# Side-chain substitutions in a minibinder for an Acer TF-B3 protein

The target is a TF-B3 domain-containing protein from Acer.

Target sequence: MALSNFEISKTLTESDVTDKVGLPVKIVAHMIPVLMNGENSVELTAFDIWGKPWQLKYYTRPTGKPCPVLTAGWREYVKEKGVLAGDEFIFSRHQDAGELPYYVIQVKRETVTREEELVAVEVVKSLTPMTFQGEPM

Starting binder sequence: NHNSKKIRQLLIRLQIEQYIAEIAKNKRIGSKKAKRQIKIDIKKILKLLKKLPKKDRKRLMRKLIRVLNQ

Predicted complex (target, then binder):
Amino acid sequence: MALSNFEISKTLTESDVTDKVGLPVKIVAHMIPVLMNGENSVELTAFDIWGKPWQLKYYTRPTGKPCPVLTAGWREYVKEKGVLAGDEFIFSRHQDAGELPYYVIQVKRETVTREEELVAVEVVKSLTPMTFQGEPM
Amino acid sequence: NHNSKKIRQLLIRLQIEQYIAEIAKNKRIGSKKAKRQIKIDIKKILKLLKKLPKKDRKRLMRKLIRVLNQ
Repeated sequence: MALSNFEISKTLTESDVTDKVGLPVKIVAHMIPVLMNGENSVELTAFDIWGKPWQLKYYTRPTGKPCPVLTAGWREYVKEKGVLAGDEFIFSRHQDAGELPYYVIQVKRETVTREEELVAVEVVKSLTPMTFQGEPM
Repeated sequence: NHNSKKIRQLLIRLQIEQYIAEIAKNKRIGSKKAKRQIKIDIKKILKLLKKLPKKDRKRLMRKLIRVLNQ
């Protein structure tokens, strides 16, 4: 039986760039078939767009309102990729008939990077009038 | 094996799209460093495009040209 394919995305918050990332709740239906009976978590391997494997853990609360997250290797991913709040997070599953599921993890920067920001600040500074010996212009 | 080939092509398409997004960002910045990075990213895209089927190459090349003409 083939698993459903999915692609979910969100803009990361400050709390997401820590040891866990909150997932859109629609992922819960896609993940139910991969959980063992009575389990609320499953370990999975996701690959970044460069092909590097990342060992992650999908977890959701056993009772109450669903609160799906990725944990475990997420903190390491954040550190290695330089993930920031405001980045677009994308997590997807791809499966052709008769093949194993393949998870892809990706972050896109919608805001300028620190390097891009420094260049923009430098341009702004070059347009600002100079102050001579503390006298205003 | 079959899964490996399709997944490799998927990853190559995603890599190209990320380089195109970086080019769009660097065009907005417009600095000398950004212009040099655009040239580097274009060369990387062209190398990766050779690894994709003709349909994907045409689609992604059109997307790249669109960004460069912005």

Every structure and outcome here reflects a computed view of the interface, not a laboratory measurement.

## 1. Asparagine 3 to aspartate

Binder Asn3, in the opening loop, touches target Glu99 and hydrogen-bonds to the Leu100 backbone. Consider aspartate here: it greatly hurts predicted binding. No reliable pose emerges, possibly because the new carboxylate repels Glu99. The starting design remains the reference, the best design so far.

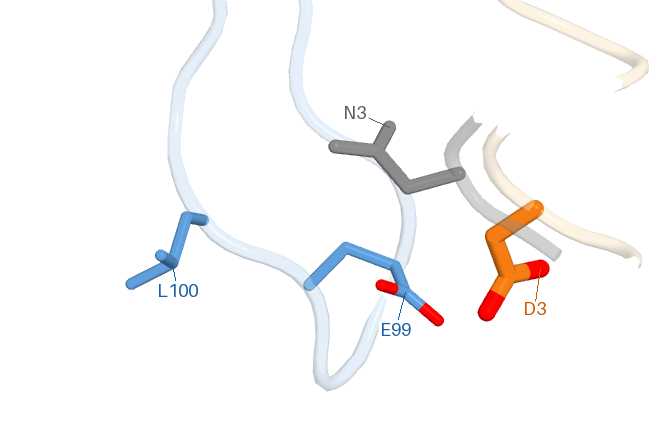
Binder asparagine 3 (gray) to aspartate (orange), overlaid on the reference pose, with target Glu99 and Leu100 (blue). These views use one predicted model apiece and draw its polar contacts as dashes; a bond that most other predictions lack is treated as absent in the text.

## 2. Tyrosine 19 to methionine

Tyr19, in the binder's first helix, rests against target Trp50. The methionine variant is predicted to lose much affinity. It cannot be placed with confidence, which suggests that a flexible chain poorly replaces a broad ring against tryptophan.

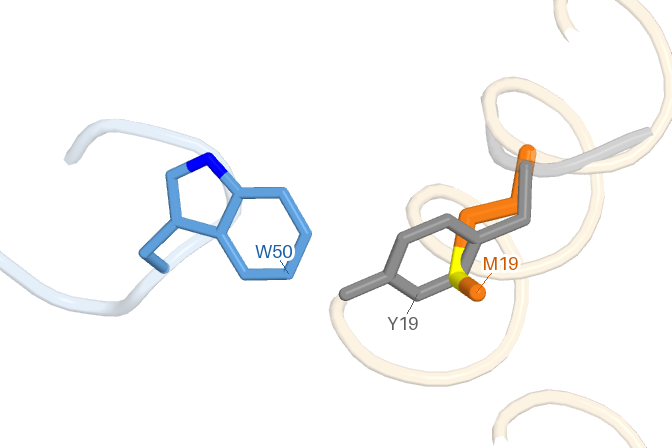
Tyrosine 19 to methionine, overlaid on the reference pose, beside target Trp50.

## 3. Leucine 11 to valine, leucine 14 to alanine and lysine 25 to isoleucine

Binder Leu11 and Leu14 contact target Ile49, while Lys25, on the same helix, hydrogen-bonds to the target's Arg109 backbone. With all three substitutions, predicted binding goes far down. The pose is unresolved. Shortening the leucines may uncover Ile49, but no substitution can be blamed individually.

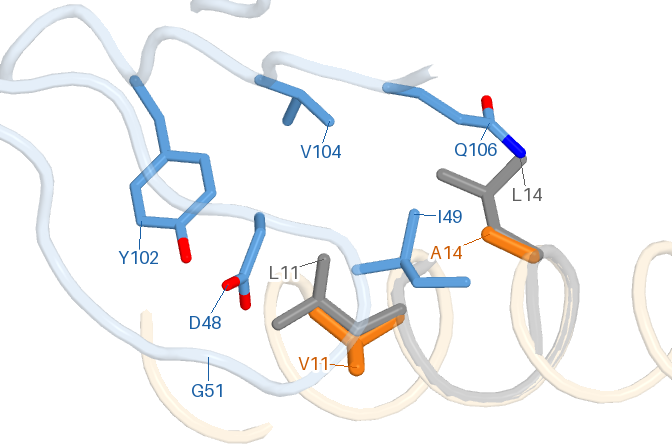
Leucine 11 to valine and leucine 14 to alanine, overlaid on the reference pose, near target Ile49, Tyr102 and Val104.

## 4. Isoleucine 7 to phenylalanine

Ile7, early in the binder's first helix, touches target Tyr102. Phenylalanine here greatly helps predicted binding, and this variant becomes the reference. The ring reaches target Phe47 as well as Tyr102, probably filling the space between them. The binder shifts, bringing its Arg28 against target Val112 and breaking the salt bridge from its Lys6 to target Asp96.

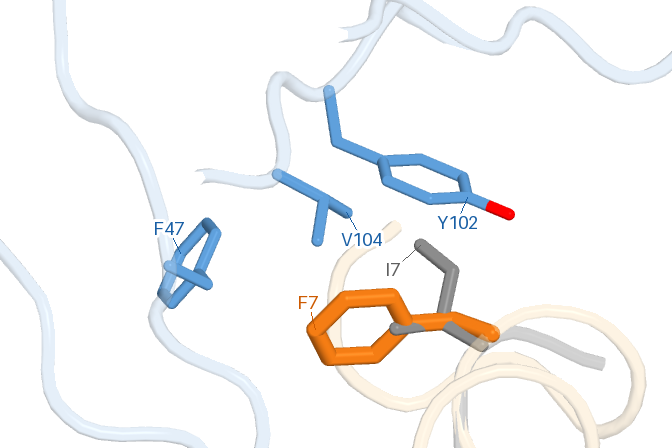
Isoleucine 7 to phenylalanine, with target Phe47, Tyr102 and Val104.

## 5. Glutamine 18 to valine

Binder Gln18 lies against target Ile49 from the middle of the first helix. The valine variant loses much of its predicted affinity. No dependable pose is found; valine may be too short, and it cannot form side-chain hydrogen bonds.

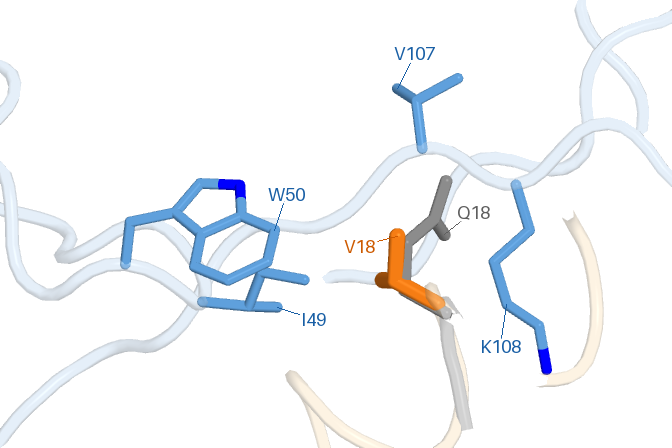
Glutamine 18 to valine, overlaid on the reference pose, near target Ile49 and Trp50.

## 6. Phenylalanine 7 to leucine

Binder Phe7 spans target Phe47 and Tyr102. With leucine, computed binding goes down. Both contacts survive in a shifted pose, but leucine presumably matches these aromatic partners less well than a flat ring does.

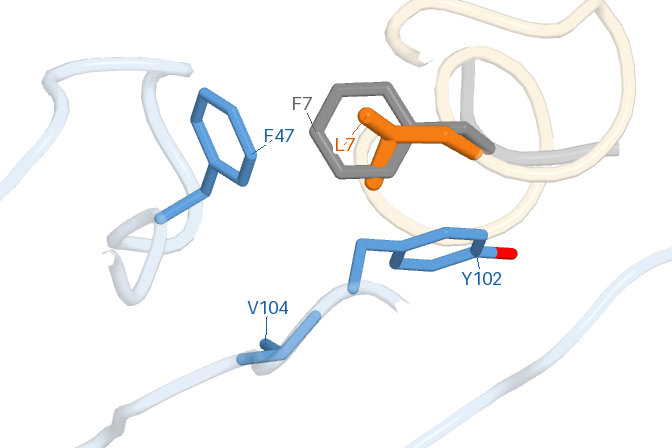
Phenylalanine 7 to leucine, with target Phe47, Tyr102 and Val104.

## 7. Glutamine 15 to tryptophan

Gln15, in the binder's first helix, hydrogen-bonds to the target's Ile49 backbone and touches Trp50. Tryptophan here severely hurts modelled binding. The variant has no trustworthy pose, perhaps because the bulky indole cannot reproduce the amide's fit against this target loop.

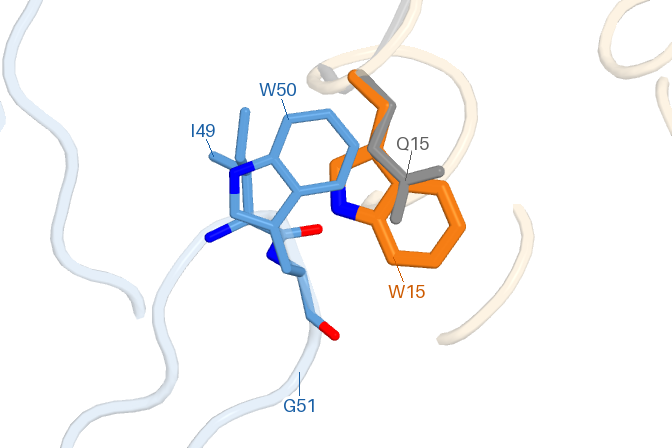
Glutamine 15 to tryptophan, overlaid on the reference pose, near target Ile49, Trp50 and Gly51.

## 8. Leucine 14 to phenylalanine

Binder Leu14 sits against target Ile49. The phenylalanine variant suffers a large loss of predicted affinity. Its placement is uncertain, but since both side chains are hydrophobic, size or shape is the likely difficulty.

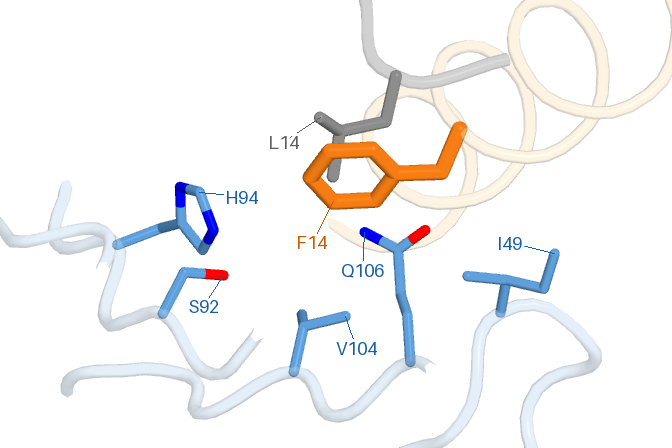
Leucine 14 to phenylalanine, with target Ile49, His94, Val104 and Gln106.

## 9. Lysine 25 to valine

In the current reference, binder Lys25 only grazes target Arg109, Val112 and Glu116. With valine, predicted binding goes up, and the substitution joins Phe7 in the reference. The pose adjusts and Val25 meets target Thr111. A compact side chain may settle against this strand more readily than a long, charged one.

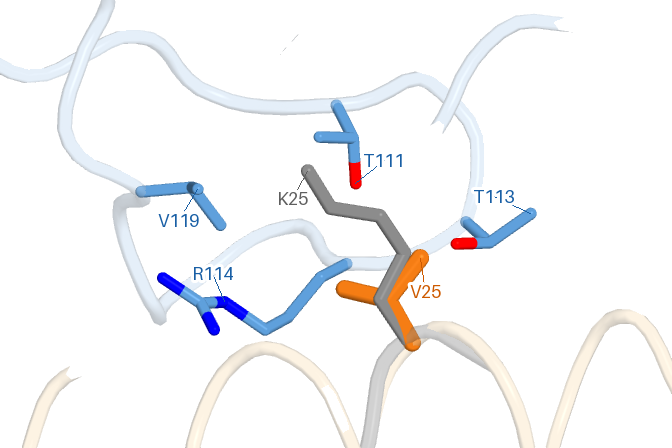
Lysine 25 to valine, with the earlier binder overlaid on the new pose, near target Thr111 and Thr113.

## 10. Glutamine 15 to leucine

Binder Gln15 still touches target Trp50 and hydrogen-bonds to the Ile49 backbone. Take leucine in its place: it greatly hurts predicted binding. In a shifted pose, leucine contacts target Ile49, Trp50 and Met137, but the added packing apparently cannot repay the lost hydrogen bond.

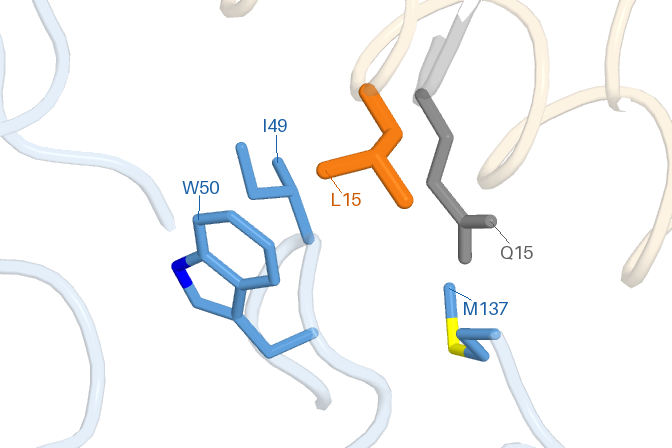
Glutamine 15 to leucine, with target Ile49, Trp50 and Met137.

## 11. Glutamate 22 to tyrosine

Glu22, in the binder's first helix, just brushes target Val123. The tyrosine variant roughly keeps its predicted affinity and is not carried forward. The pose moves and the ring meets target Phe132; the contacts do not explain why this brings no benefit.

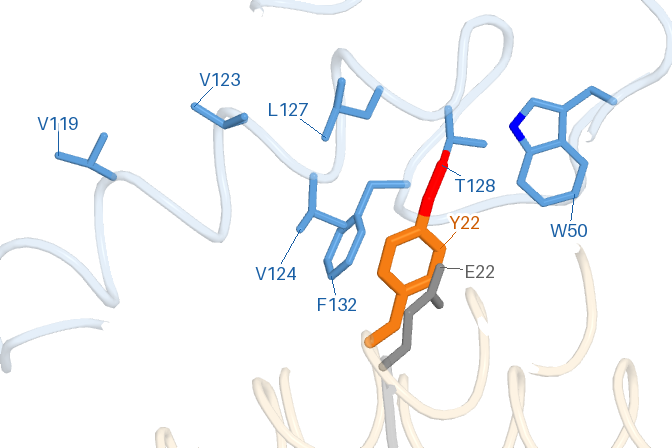
Glutamate 22 to tyrosine, with target Val123 and Phe132 among the surrounding residues.

## 12. Glutamine 18 to methionine

Binder Gln18 now touches target Ile49, Val119 and Ala120, and hydrogen-bonds to the Ala120 backbone. With methionine, computed binding falls steeply. The repositioned binder sets Met18 against target Ile49 and Trp50 and gains contacts elsewhere. As with valine, the missing amide is a plausible cause of the loss.

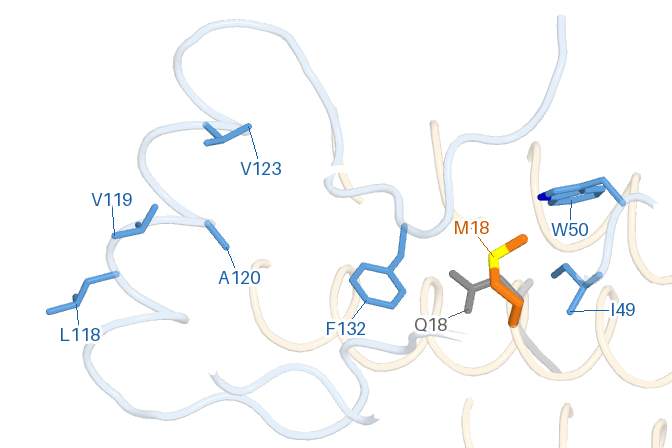
Glutamine 18 to methionine, with target Ile49, Trp50, Val119 and Ala120.

## 13. Phenylalanine 7 to lysine

Binder Phe7 lies against target Phe47 and Tyr102. Lysine here badly hurts predicted binding. It reaches both rings as the pose shifts, but probably pays for bringing a charge into a largely nonpolar site.

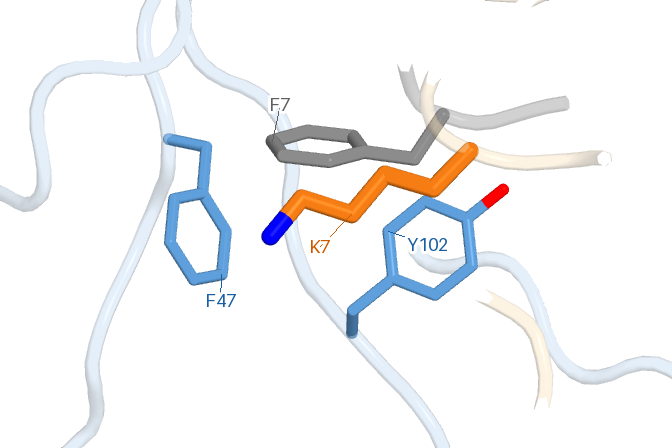
Phenylalanine 7 to lysine, with target Phe47 and Tyr102.

## 14. Phenylalanine 7 to tyrosine

This substitution adds a hydroxyl to the binder ring that contacts target Phe47 and Tyr102. The tyrosine variant is expected to lose much affinity. The pose changes but the partners do not, so contacts alone give no explanation. The hydroxyl may lack room or a hydrogen-bonding partner.

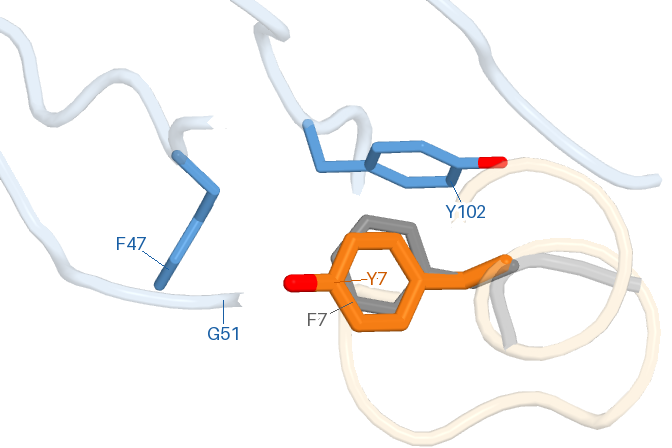
Phenylalanine 7 to tyrosine, with the earlier binder overlaid on the new pose, near target Phe47, Gly51 and Tyr102.

## 15. Isoleucine 29 to glutamine

Ile29, late in the binder's first helix, makes only glancing contact with target Thr113. With glutamine, predicted binding stays about level, and the reference is unchanged. Gln29 finds no lasting partner in the shifted pose, suggesting that this position contributes little.

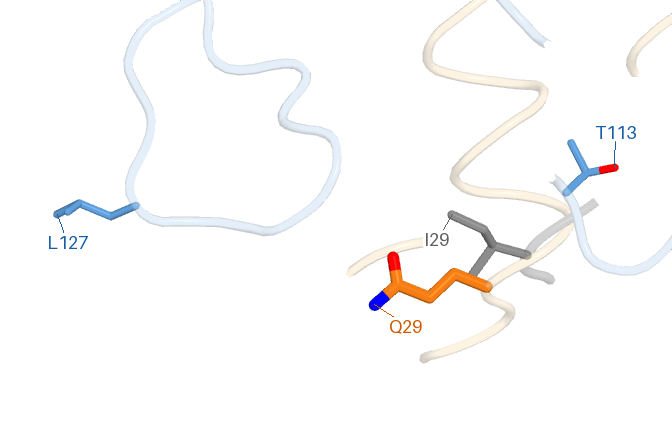
Isoleucine 29 to glutamine, with target Thr113 and Leu127.

## 16. Histidine 2 to tyrosine

His2, in the binder's opening loop, touches target Phe47. Tyrosine here hardly changes modelled binding, so histidine stays. The pose shifts and Tyr2 has no stable contact, which implies that the histidine's packing is dispensable.

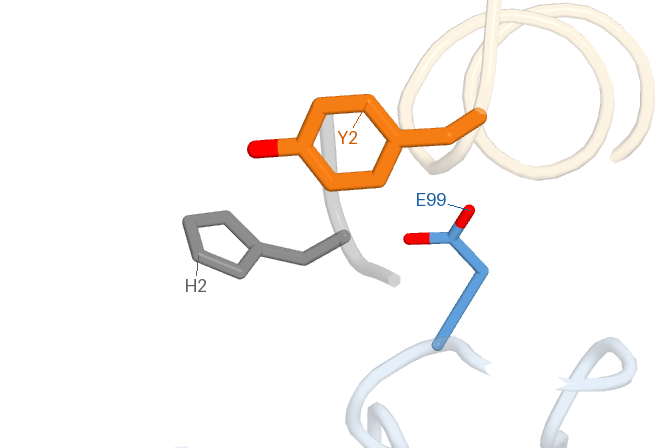
Histidine 2 to tyrosine, with the earlier binder overlaid on the new pose, near target Glu99.

## 17. Asparagine 3 to methionine, lysine 6 to serine and alanine 24 to lysine

Binder Asn3 now lacks a consistent partner; in the first helix, Lys6 touches target Asp96 and Ala24 skims target Glu117. The triple variant gains predicted affinity and becomes the reference.

Met3 lies against target Phe47 and Gly51, Ser6 hydrogen-bonds to target Asp96, and Lys24 touches target Thr113 while forming a salt bridge with Glu117. The shifted binder also brings Phe7 against target Val104. Nonpolar packing and polar pairing may both contribute, but their shares cannot be separated.

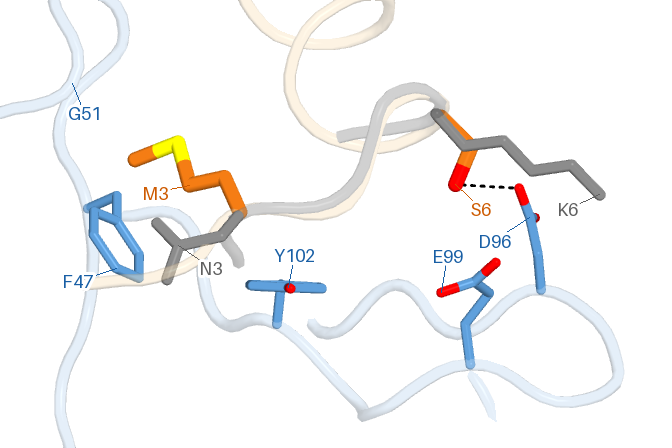
Asparagine 3 to methionine and lysine 6 to serine, with target Phe47, Gly51 and Asp96.

## What the target wants from a binder

Variant 17 is the best design overall, with predicted binding far better than that of the start. It carries the new residues Met3, Ser6, Phe7, Lys24 and Val25.

Final binder sequence: NHMSKSFRQLLIRLQIEQYIAEIKVNKRIGSKKAKRQIKIDIKKILKLLKKLPKKDRKRLMRKLIRVLNQ

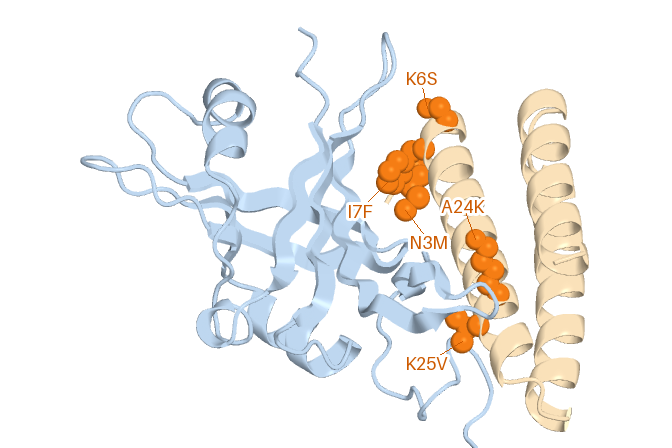
The final complex, with the target pale blue, the binder pale orange and side chains that differ from the start as orange spheres.

The predictions favor an interface carried mainly by the binder's first helix. Position 7 is best served by phenylalanine against target Phe47, Tyr102 and Val104; leucine is worse, and isoleucine, lysine and tyrosine are far worse. Around target Ile49 and Trp50, they favor binder Leu14, an aromatic Tyr19, and glutamines at 15 and 18 that hydrogen-bond to the target backbone. Binder Leu11 also contacts this loop, though it is never varied alone.

Farther along, compact valine is preferred to lysine at 25, beside target Thr111. Binder Met3, Ser6 and Lys24 are favored as a group, while positions 2, 22 and 29 tolerate the substitutions tried.

The predictions argue against aspartate at 3, phenylalanine at 14, methionine at 19, and hydrophobic replacements for the glutamines at 15 and 18, even when those replacements make new contacts.